The surface this binder covers is a patch of helices on a bacterial HTH merR-type domain-containing protein, where aromatic and aliphatic side chains lie among charged ones. The binder, a 92-residue minibinder, meets it with its third and fourth helices. All structures and binding effects here are model predictions, and experiments might show otherwise.

Target sequence: MHVQNYTPGEILEKVGKGLNRDKLAYFVREGYLQPQKVQRGGQVYKYYLESDLWILDRAMMYMEKYQTRPRAAFERARQEFQQTELKLE

Starting binder: DSARVRREIRRLRREIRELIRAFRELLRTPELRRQPPIVQFMARLLYREARQLREAARSVEETEEAVREIREHLDYLRRKLRKLQELAREAQ

Predicted structure:
Amino acid sequence: MHVQNYTPGEILEKVGKGLNRDKLAYFVREGYLQPQKVQRGGQVYKYYLESDLWILDRAMMYMEKYQTRPRAAFERARQEFQQTELKLE
Amino acid sequence: DSARVRREIRRLRREIRELIRAFRELLRTPELRRQPPIVQFMARLLYREARQLREAARSVEETEEAVREIREHLDYLRRKLRKLQELAREAQ
């Protein structure tokens, strides 16, 4: 259930909240986000789904407002997403 | 039969427009706006899918297979709309 792919720059712009390329790279390195990877001309490009955007935005709210640690913040956001998907099945 | 397929495609386009209107109406309701952010997000995402289905239906090949694929996607989106409406109602 997704209709659009986003570049890293688009993610940074849409999320805001002090998110920068270093933080985004950290979240991906730790496995909290798993962008799609497309190889084109010897380069690997990363693309994010609409669900990734929502999960990231929500996780950052948890980290900022409740001082939730990053792993737990992403787990909570992902659980909210998955539980709602089930209700819509 | 190409005439039957063309008639069905016109019908599908009409039904998709009706679906888009229903999603738009849902997105304006107070009941949906009081739902958790994830529910509102999914409603907007499904609305976008309905609009994309409209574009697909505009350029679709006039074949039985293409008609079946669009009908299946339309039926899927209708089910999701009903579920969202139910969720909005149950919370309030």

At the outset, the binder's helix 3 lies across the target's Glu50, Trp54, Phe81 and Thr84, while helix 4 gathers around the target's Leu88. Every swap is made in the binder, and each mutant is compared with the baseline, the best design up to that point.

## Mutant 1: position 56

The first swap is alanine 56 to phenylalanine, at a helix 3 site with no steady target contact. Predicted binding is essentially unchanged, and the baseline stays. The ring reaches the target's Met1, but binder Lys80 stops packing against target Leu88, so any gain may be offset.

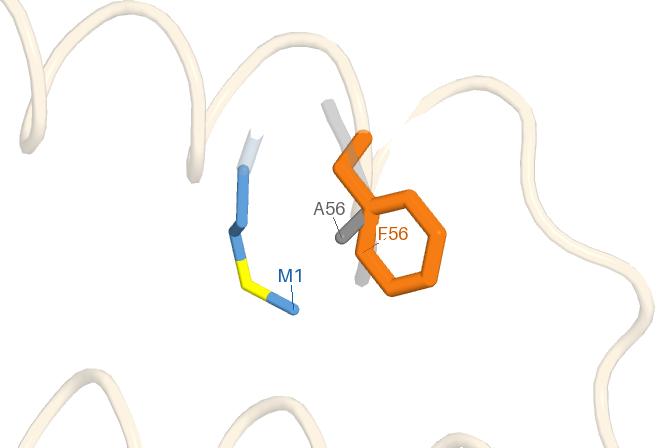
Alanine 56 to phenylalanine near target Met1, with the old side chain gray, the new one orange and target residues blue. Throughout, dashed lines are the polar contacts of just the one model drawn; a bond that most other predictions lack is treated as absent in the text.

## Mutant 2: positions 37, 41 and 87

This mutant combines proline 37 to alanine, phenylalanine 41 to histidine and leucine 87 to isoleucine. Pro37 grazes the target's Trp54 and Arg58, Phe41 rests on its Glu50, Trp54 and Phe81, and Leu87 meets its Lys87 and Leu88. The mutant underperforms in silico and is set aside. It has no reliable pose, though polar histidine in an aromatic patch is a plausible cause.

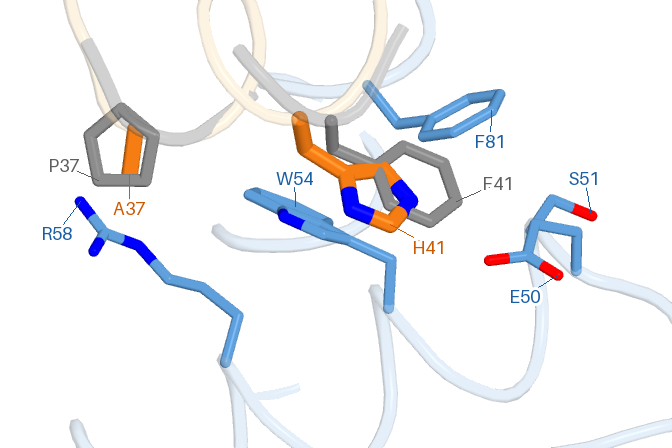
Phenylalanine 41 to histidine and proline 37 to alanine, with target Glu50, Trp54, Arg58 and Phe81.

## Mutant 3: positions 42, 45 and 87

Methionine 42 to leucine alters a residue touching the target's Phe81, Thr84, Glu85 and Leu88. With it come leucine 45 to phenylalanine, against target Glu50, and leucine 87 to phenylalanine, against target Lys87 and Leu88. The result is a far poorer predicted binder and is dropped. The added rings may crowd the interface, but the placement is too uncertain to tell.

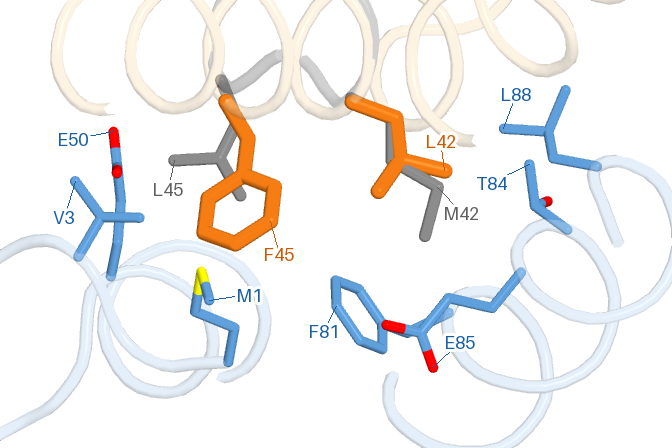
Methionine 42 to leucine and leucine 45 to phenylalanine, with target Glu50, Phe81, Thr84, Glu85 and Leu88.

## Mutant 4: position 80

Lysine 80 to phenylalanine replaces a helix 4 residue that packs against the target's Leu88 and hydrogen bonds to its backbone. This swap is predicted to diminish binding sharply, so lysine stays. No trustworthy pose emerges. Phenylalanine's side chain cannot donate that hydrogen bond, which probably helps anchor the target's tail.

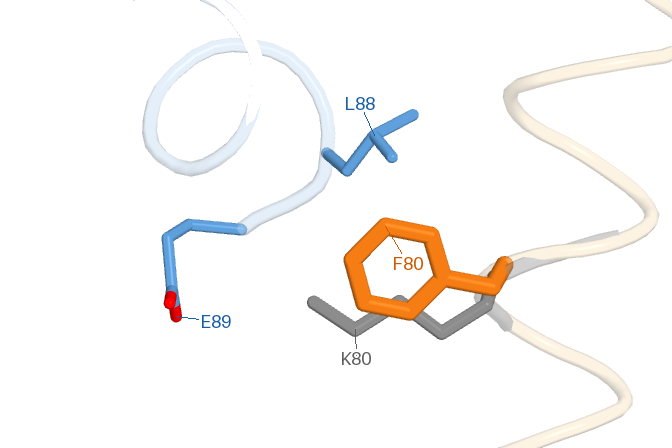
Lysine 80 to phenylalanine, laid onto the earlier design's pose beside target Leu88 and Glu89.

## Mutant 5: positions 46, 49 and 73

Here the swaps are leucine 46 to tyrosine, glutamate 49 to glutamine and histidine 73 to phenylalanine. Of the old residues, Glu49 brushes the target's Met1, and the others make no lasting contact. The mutant outperforms in silico and becomes the baseline. Phe73 settles against target Met1, Tyr46 skims target Leu88, and Gln49 has no steady partner. Some packing by binder Met42 and Lys80 disappears, and no single swap can claim the gain.

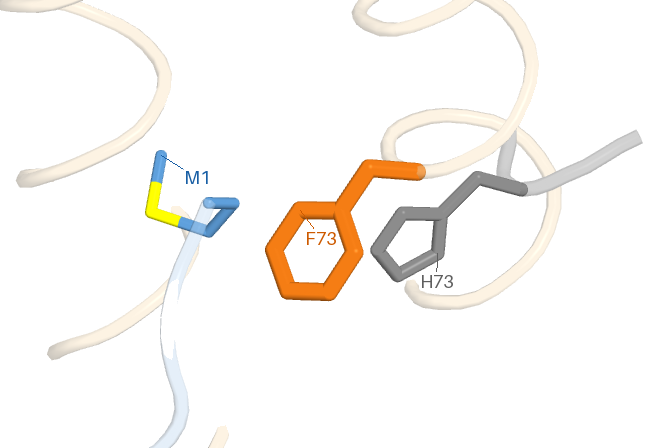
Histidine 73 to phenylalanine beside target Met1.

## Mutant 6: position 38

Isoleucine 38 to valine trims a helix 3 side chain seated on the target's Trp54, Phe81 and Thr84. The change is predicted to boost binding and is carried forward. Valine keeps those partners, and binder Met42 regains contact with target Glu85. The smaller residue may let the helix sit more snugly.

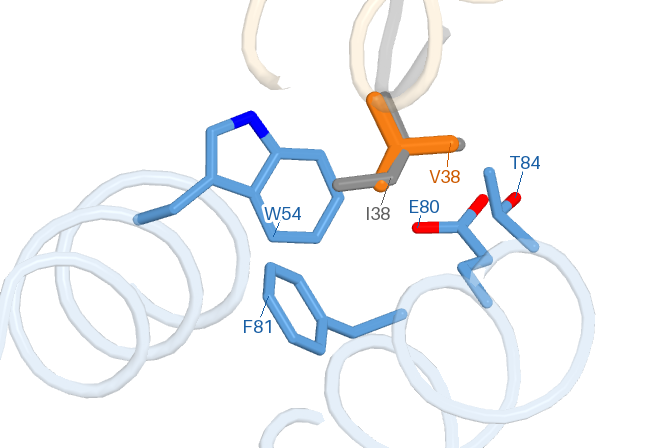
Isoleucine 38 to valine among target Trp54, Glu80, Phe81 and Thr84.

## Mutant 7: positions 45 and 84

Leucine 45 to phenylalanine is paired with leucine 84 to glutamine. The leucines lie against the target's Glu50 and Leu88, respectively. This is a poorer predicted binder, and neither swap is kept. The partners are unchanged, so contacts alone do not explain it. The ring may fit badly, or glutamine may be too polar for its hydrophobic neighbor.

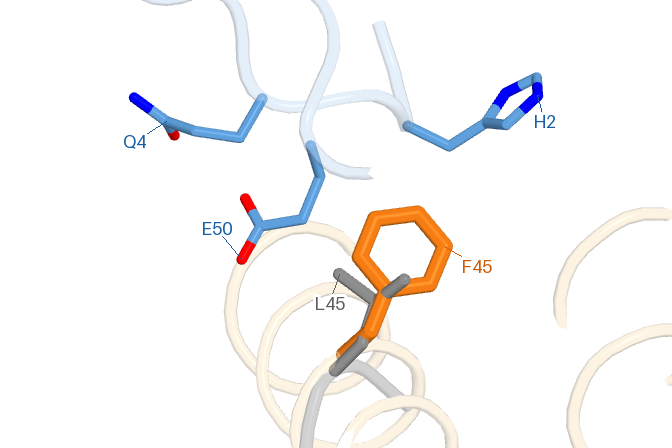
Leucine 45 to phenylalanine with target His2, Gln4 and Glu50.

## Mutant 8: positions 48, 73 and 83

Arginine 48 to glutamate changes the salt-bridge partner of the target's Glu50. Alongside it are phenylalanine 73 to glutamate, at target Met1, and lysine 83 to leucine, at target Leu88. The mutant underperforms badly in silico, leaving the baseline in place. Glu73 hydrogen bonds to the Met1 backbone and Leu83 still meets Leu88, but the salt bridge is gone. Repulsion between binder Glu48 and target Glu50 is a likely contributor.

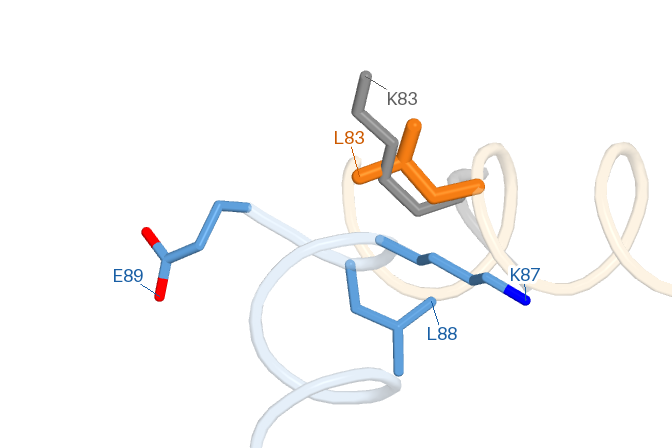
Lysine 83 to leucine near target Lys87, Leu88 and Glu89.

## Mutant 9: position 45

Leucine 45 to methionine revisits the helix 3 residue resting on the target's Glu50. It yields a better predicted binder, the new baseline. Met45 keeps Glu50 and also reaches target Phe81. Binder Pro37 now packs against target Trp54 and Arg58, and binder Phe41 against target Leu53. A flexible, unbranched chain apparently fits here in a way that branched leucine or a rigid ring does not.

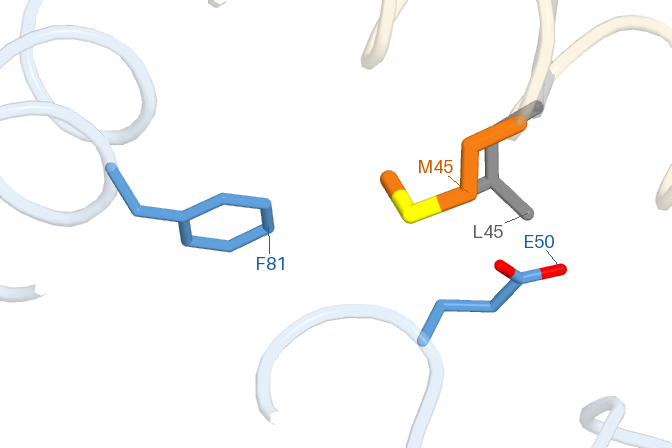
Leucine 45 to methionine with target Glu50 and Phe81.

## Mutant 10: positions 46, 69 and 87

Tyrosine 46 to tryptophan and leucine 87 to tyrosine enlarge residues that only graze the target's Leu88, while glutamate 69 to glutamine alters one brushing its Met1. Together they are predicted to diminish binding greatly and are discarded. Both new rings pack against Leu88, and Gln69 remains marginal. Binder Met42 and Lys80 lose their packing on Leu88, however, suggesting that the added bulk displaces useful contacts.

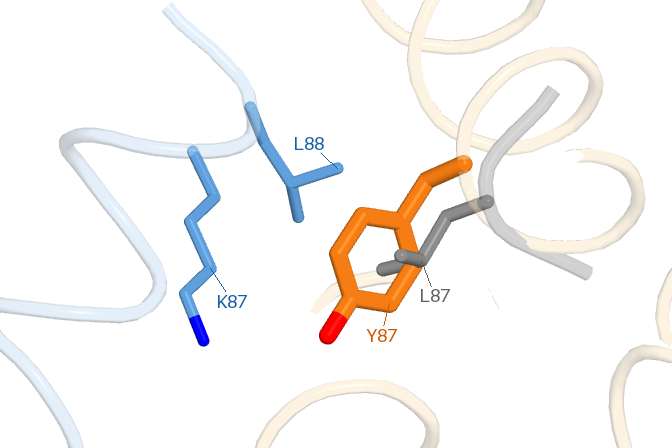
Leucine 87 to tyrosine beside target Lys87 and Leu88.

## Mutant 11: positions 42 and 52

Methionine 42 to isoleucine accompanies glutamine 52 to asparagine. Met42 spans the target's Phe81, Thr84, Glu85 and Leu88, and Gln52 hydrogen bonds to its Gln4. The pair outperforms in silico and joins the baseline. Ile42 retains only Phe81 and Thr84. Asn52 packs against target His2 and hydrogen bonds to its backbone, while binder Leu53 and Phe73 also meet His2, the latter leaving Met1. A better-seated target N-terminus or a more compact fit at position 42 could account for the gain.

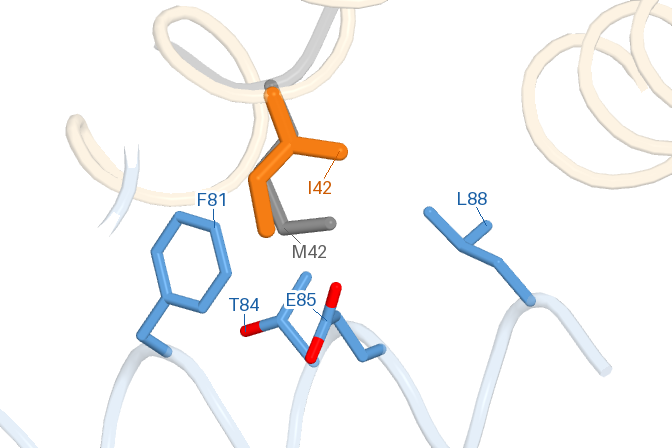
Methionine 42 to isoleucine with target Phe81, Thr84, Glu85 and Leu88.

## Mutant 12: position 84

Leucine 84 to phenylalanine enlarges a helix 4 contact with the target's Leu88. The swap is predicted to diminish binding, so leucine remains. The ring still touches Leu88, but binder Val38 loses contact with target Glu80. Extra volume may nudge the binder out of its preferred position.

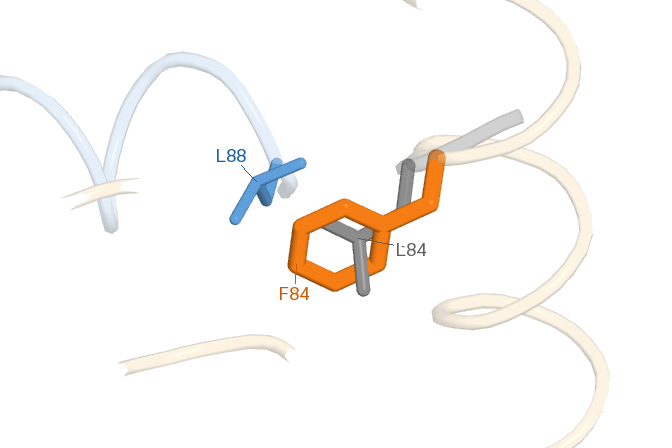
Leucine 84 to phenylalanine against target Leu88.

## Mutant 13: positions 73 and 87

Phenylalanine 73 to arginine replaces a ring lying on the target's His2, and leucine 87 to phenylalanine replaces a side chain lightly touching its Lys87 and Leu88. The mutant underperforms in silico and is not retained. Phe87 packs more fully, but Arg73 only skims target Met1 and His2. Binder Asn52 loses its hydrogen bond to His2 and Leu53 its packing there, which may outweigh the added contact.

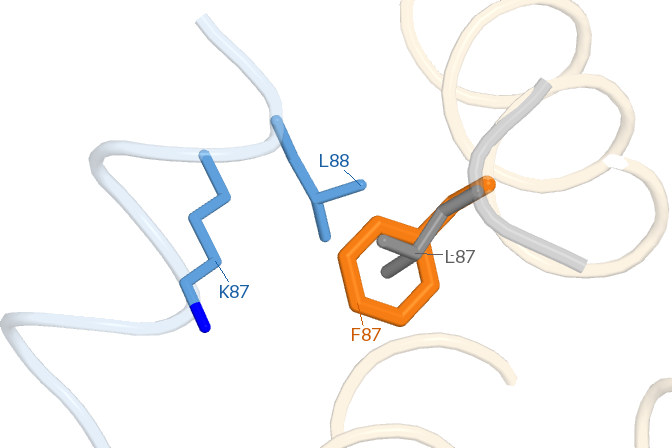
Leucine 87 to phenylalanine beside target Lys87 and Leu88.

## Mutant 14: positions 42 and 73

Isoleucine 42 to lysine, over the target's Phe81 and Thr84, comes with phenylalanine 73 to serine, at its His2. A much poorer predicted binder results, and the baseline holds. Lys42 adds packing on target Glu85 and Leu88 and a salt bridge to Glu85, while Ser73 hardly reaches the target. Binder Pro37, Phe41 and Met45 each lose packing, so a charge beside the hydrophobic center may unsettle it.

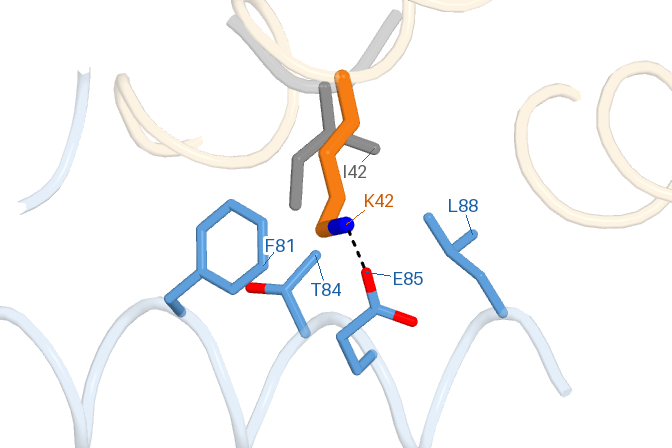
Isoleucine 42 to lysine with target Phe81, Thr84, Glu85 and Leu88.

## Mutant 15: position 41

Phenylalanine 41 to leucine removes a helix 3 ring nestled among the target's Glu50, Leu53, Trp54 and Phe81. The mutant underperforms by a wide margin in silico, and phenylalanine stays. Leucine holds only Trp54, and neighboring binder Pro37 and Val38 also shed contacts. Since polar histidine also appeared in a poorer mutant, this site seems to need a large nonpolar ring.

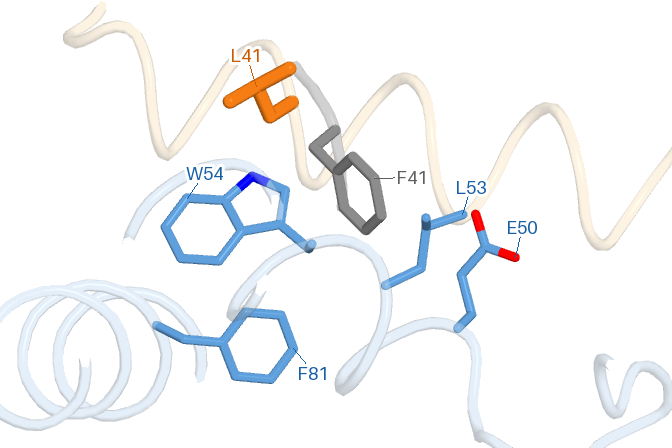
Phenylalanine 41 to leucine among target Glu50, Leu53, Trp54 and Phe81.

## Mutant 16: position 73

Phenylalanine 73 to glycine deletes the helix 4 side chain resting on the target's His2. In silico the mutant performs about as well as the baseline, which is kept. Gly73 merely brushes target Met1. The ring thus seems dispensable, and the earlier losses involving this position more likely reflect the accompanying swaps or the polar replacements themselves.

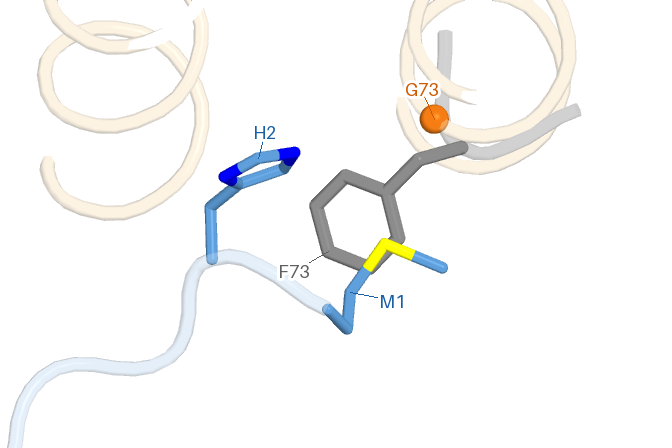
Phenylalanine 73 to glycine near target Met1 and His2.

## What the target wants

The best design is mutant 11, a far better predicted binder than the start, with a confidently modelled interface. It carries Val38, Ile42, Met45, Tyr46, Gln49, Asn52 and Phe73.

Final binder: DSARVRREIRRLRREIRELIRAFRELLRTPELRRQPPVVQFIARMYYRQARNLREAARSVEETEEAVREIREFLDYLRRKLRKLQELAREAQ

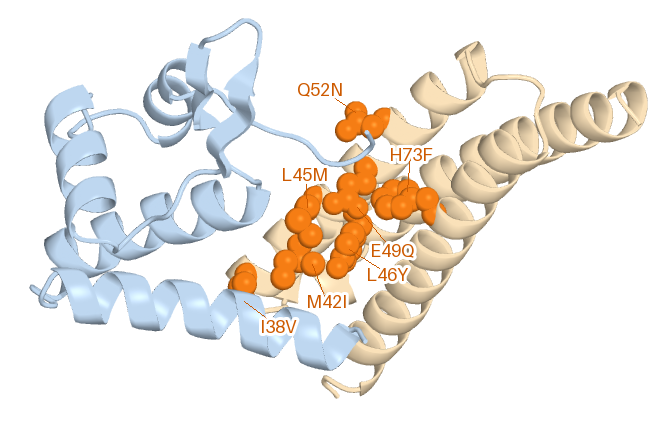
The final complex, with the target pale blue, the binder pale orange and side chains that differ from the start as orange spheres.

The predictions favor a closely fitted hydrophobic face on helix 3, covering the target's Trp54, Phe81 and Thr84. Single swaps support a phenylalanine ring at binder position 41, a small branched valine at 38 and a flexible methionine at 45. Isoleucine suits 42, though that evidence comes from a paired swap.

Around this center, the favored binder keeps Arg48 opposite target Glu50 and has Asn52 hydrogen bonding to the backbone of target His2. On helix 4, it holds target Leu88 with a hydrogen bond from Lys80 and packing from Lys83 and Leu84. Position 73 needs no ring.

The predictions disfavor shrinking Phe41 or putting phenylalanine at 80 or 84. Less certainly, because these swaps came in combinations, they also disfavor rings at 45 or 87, a positive charge at 42 and a negative one at 48. An extra contact at the rim appears to be worth little when it loosens the center.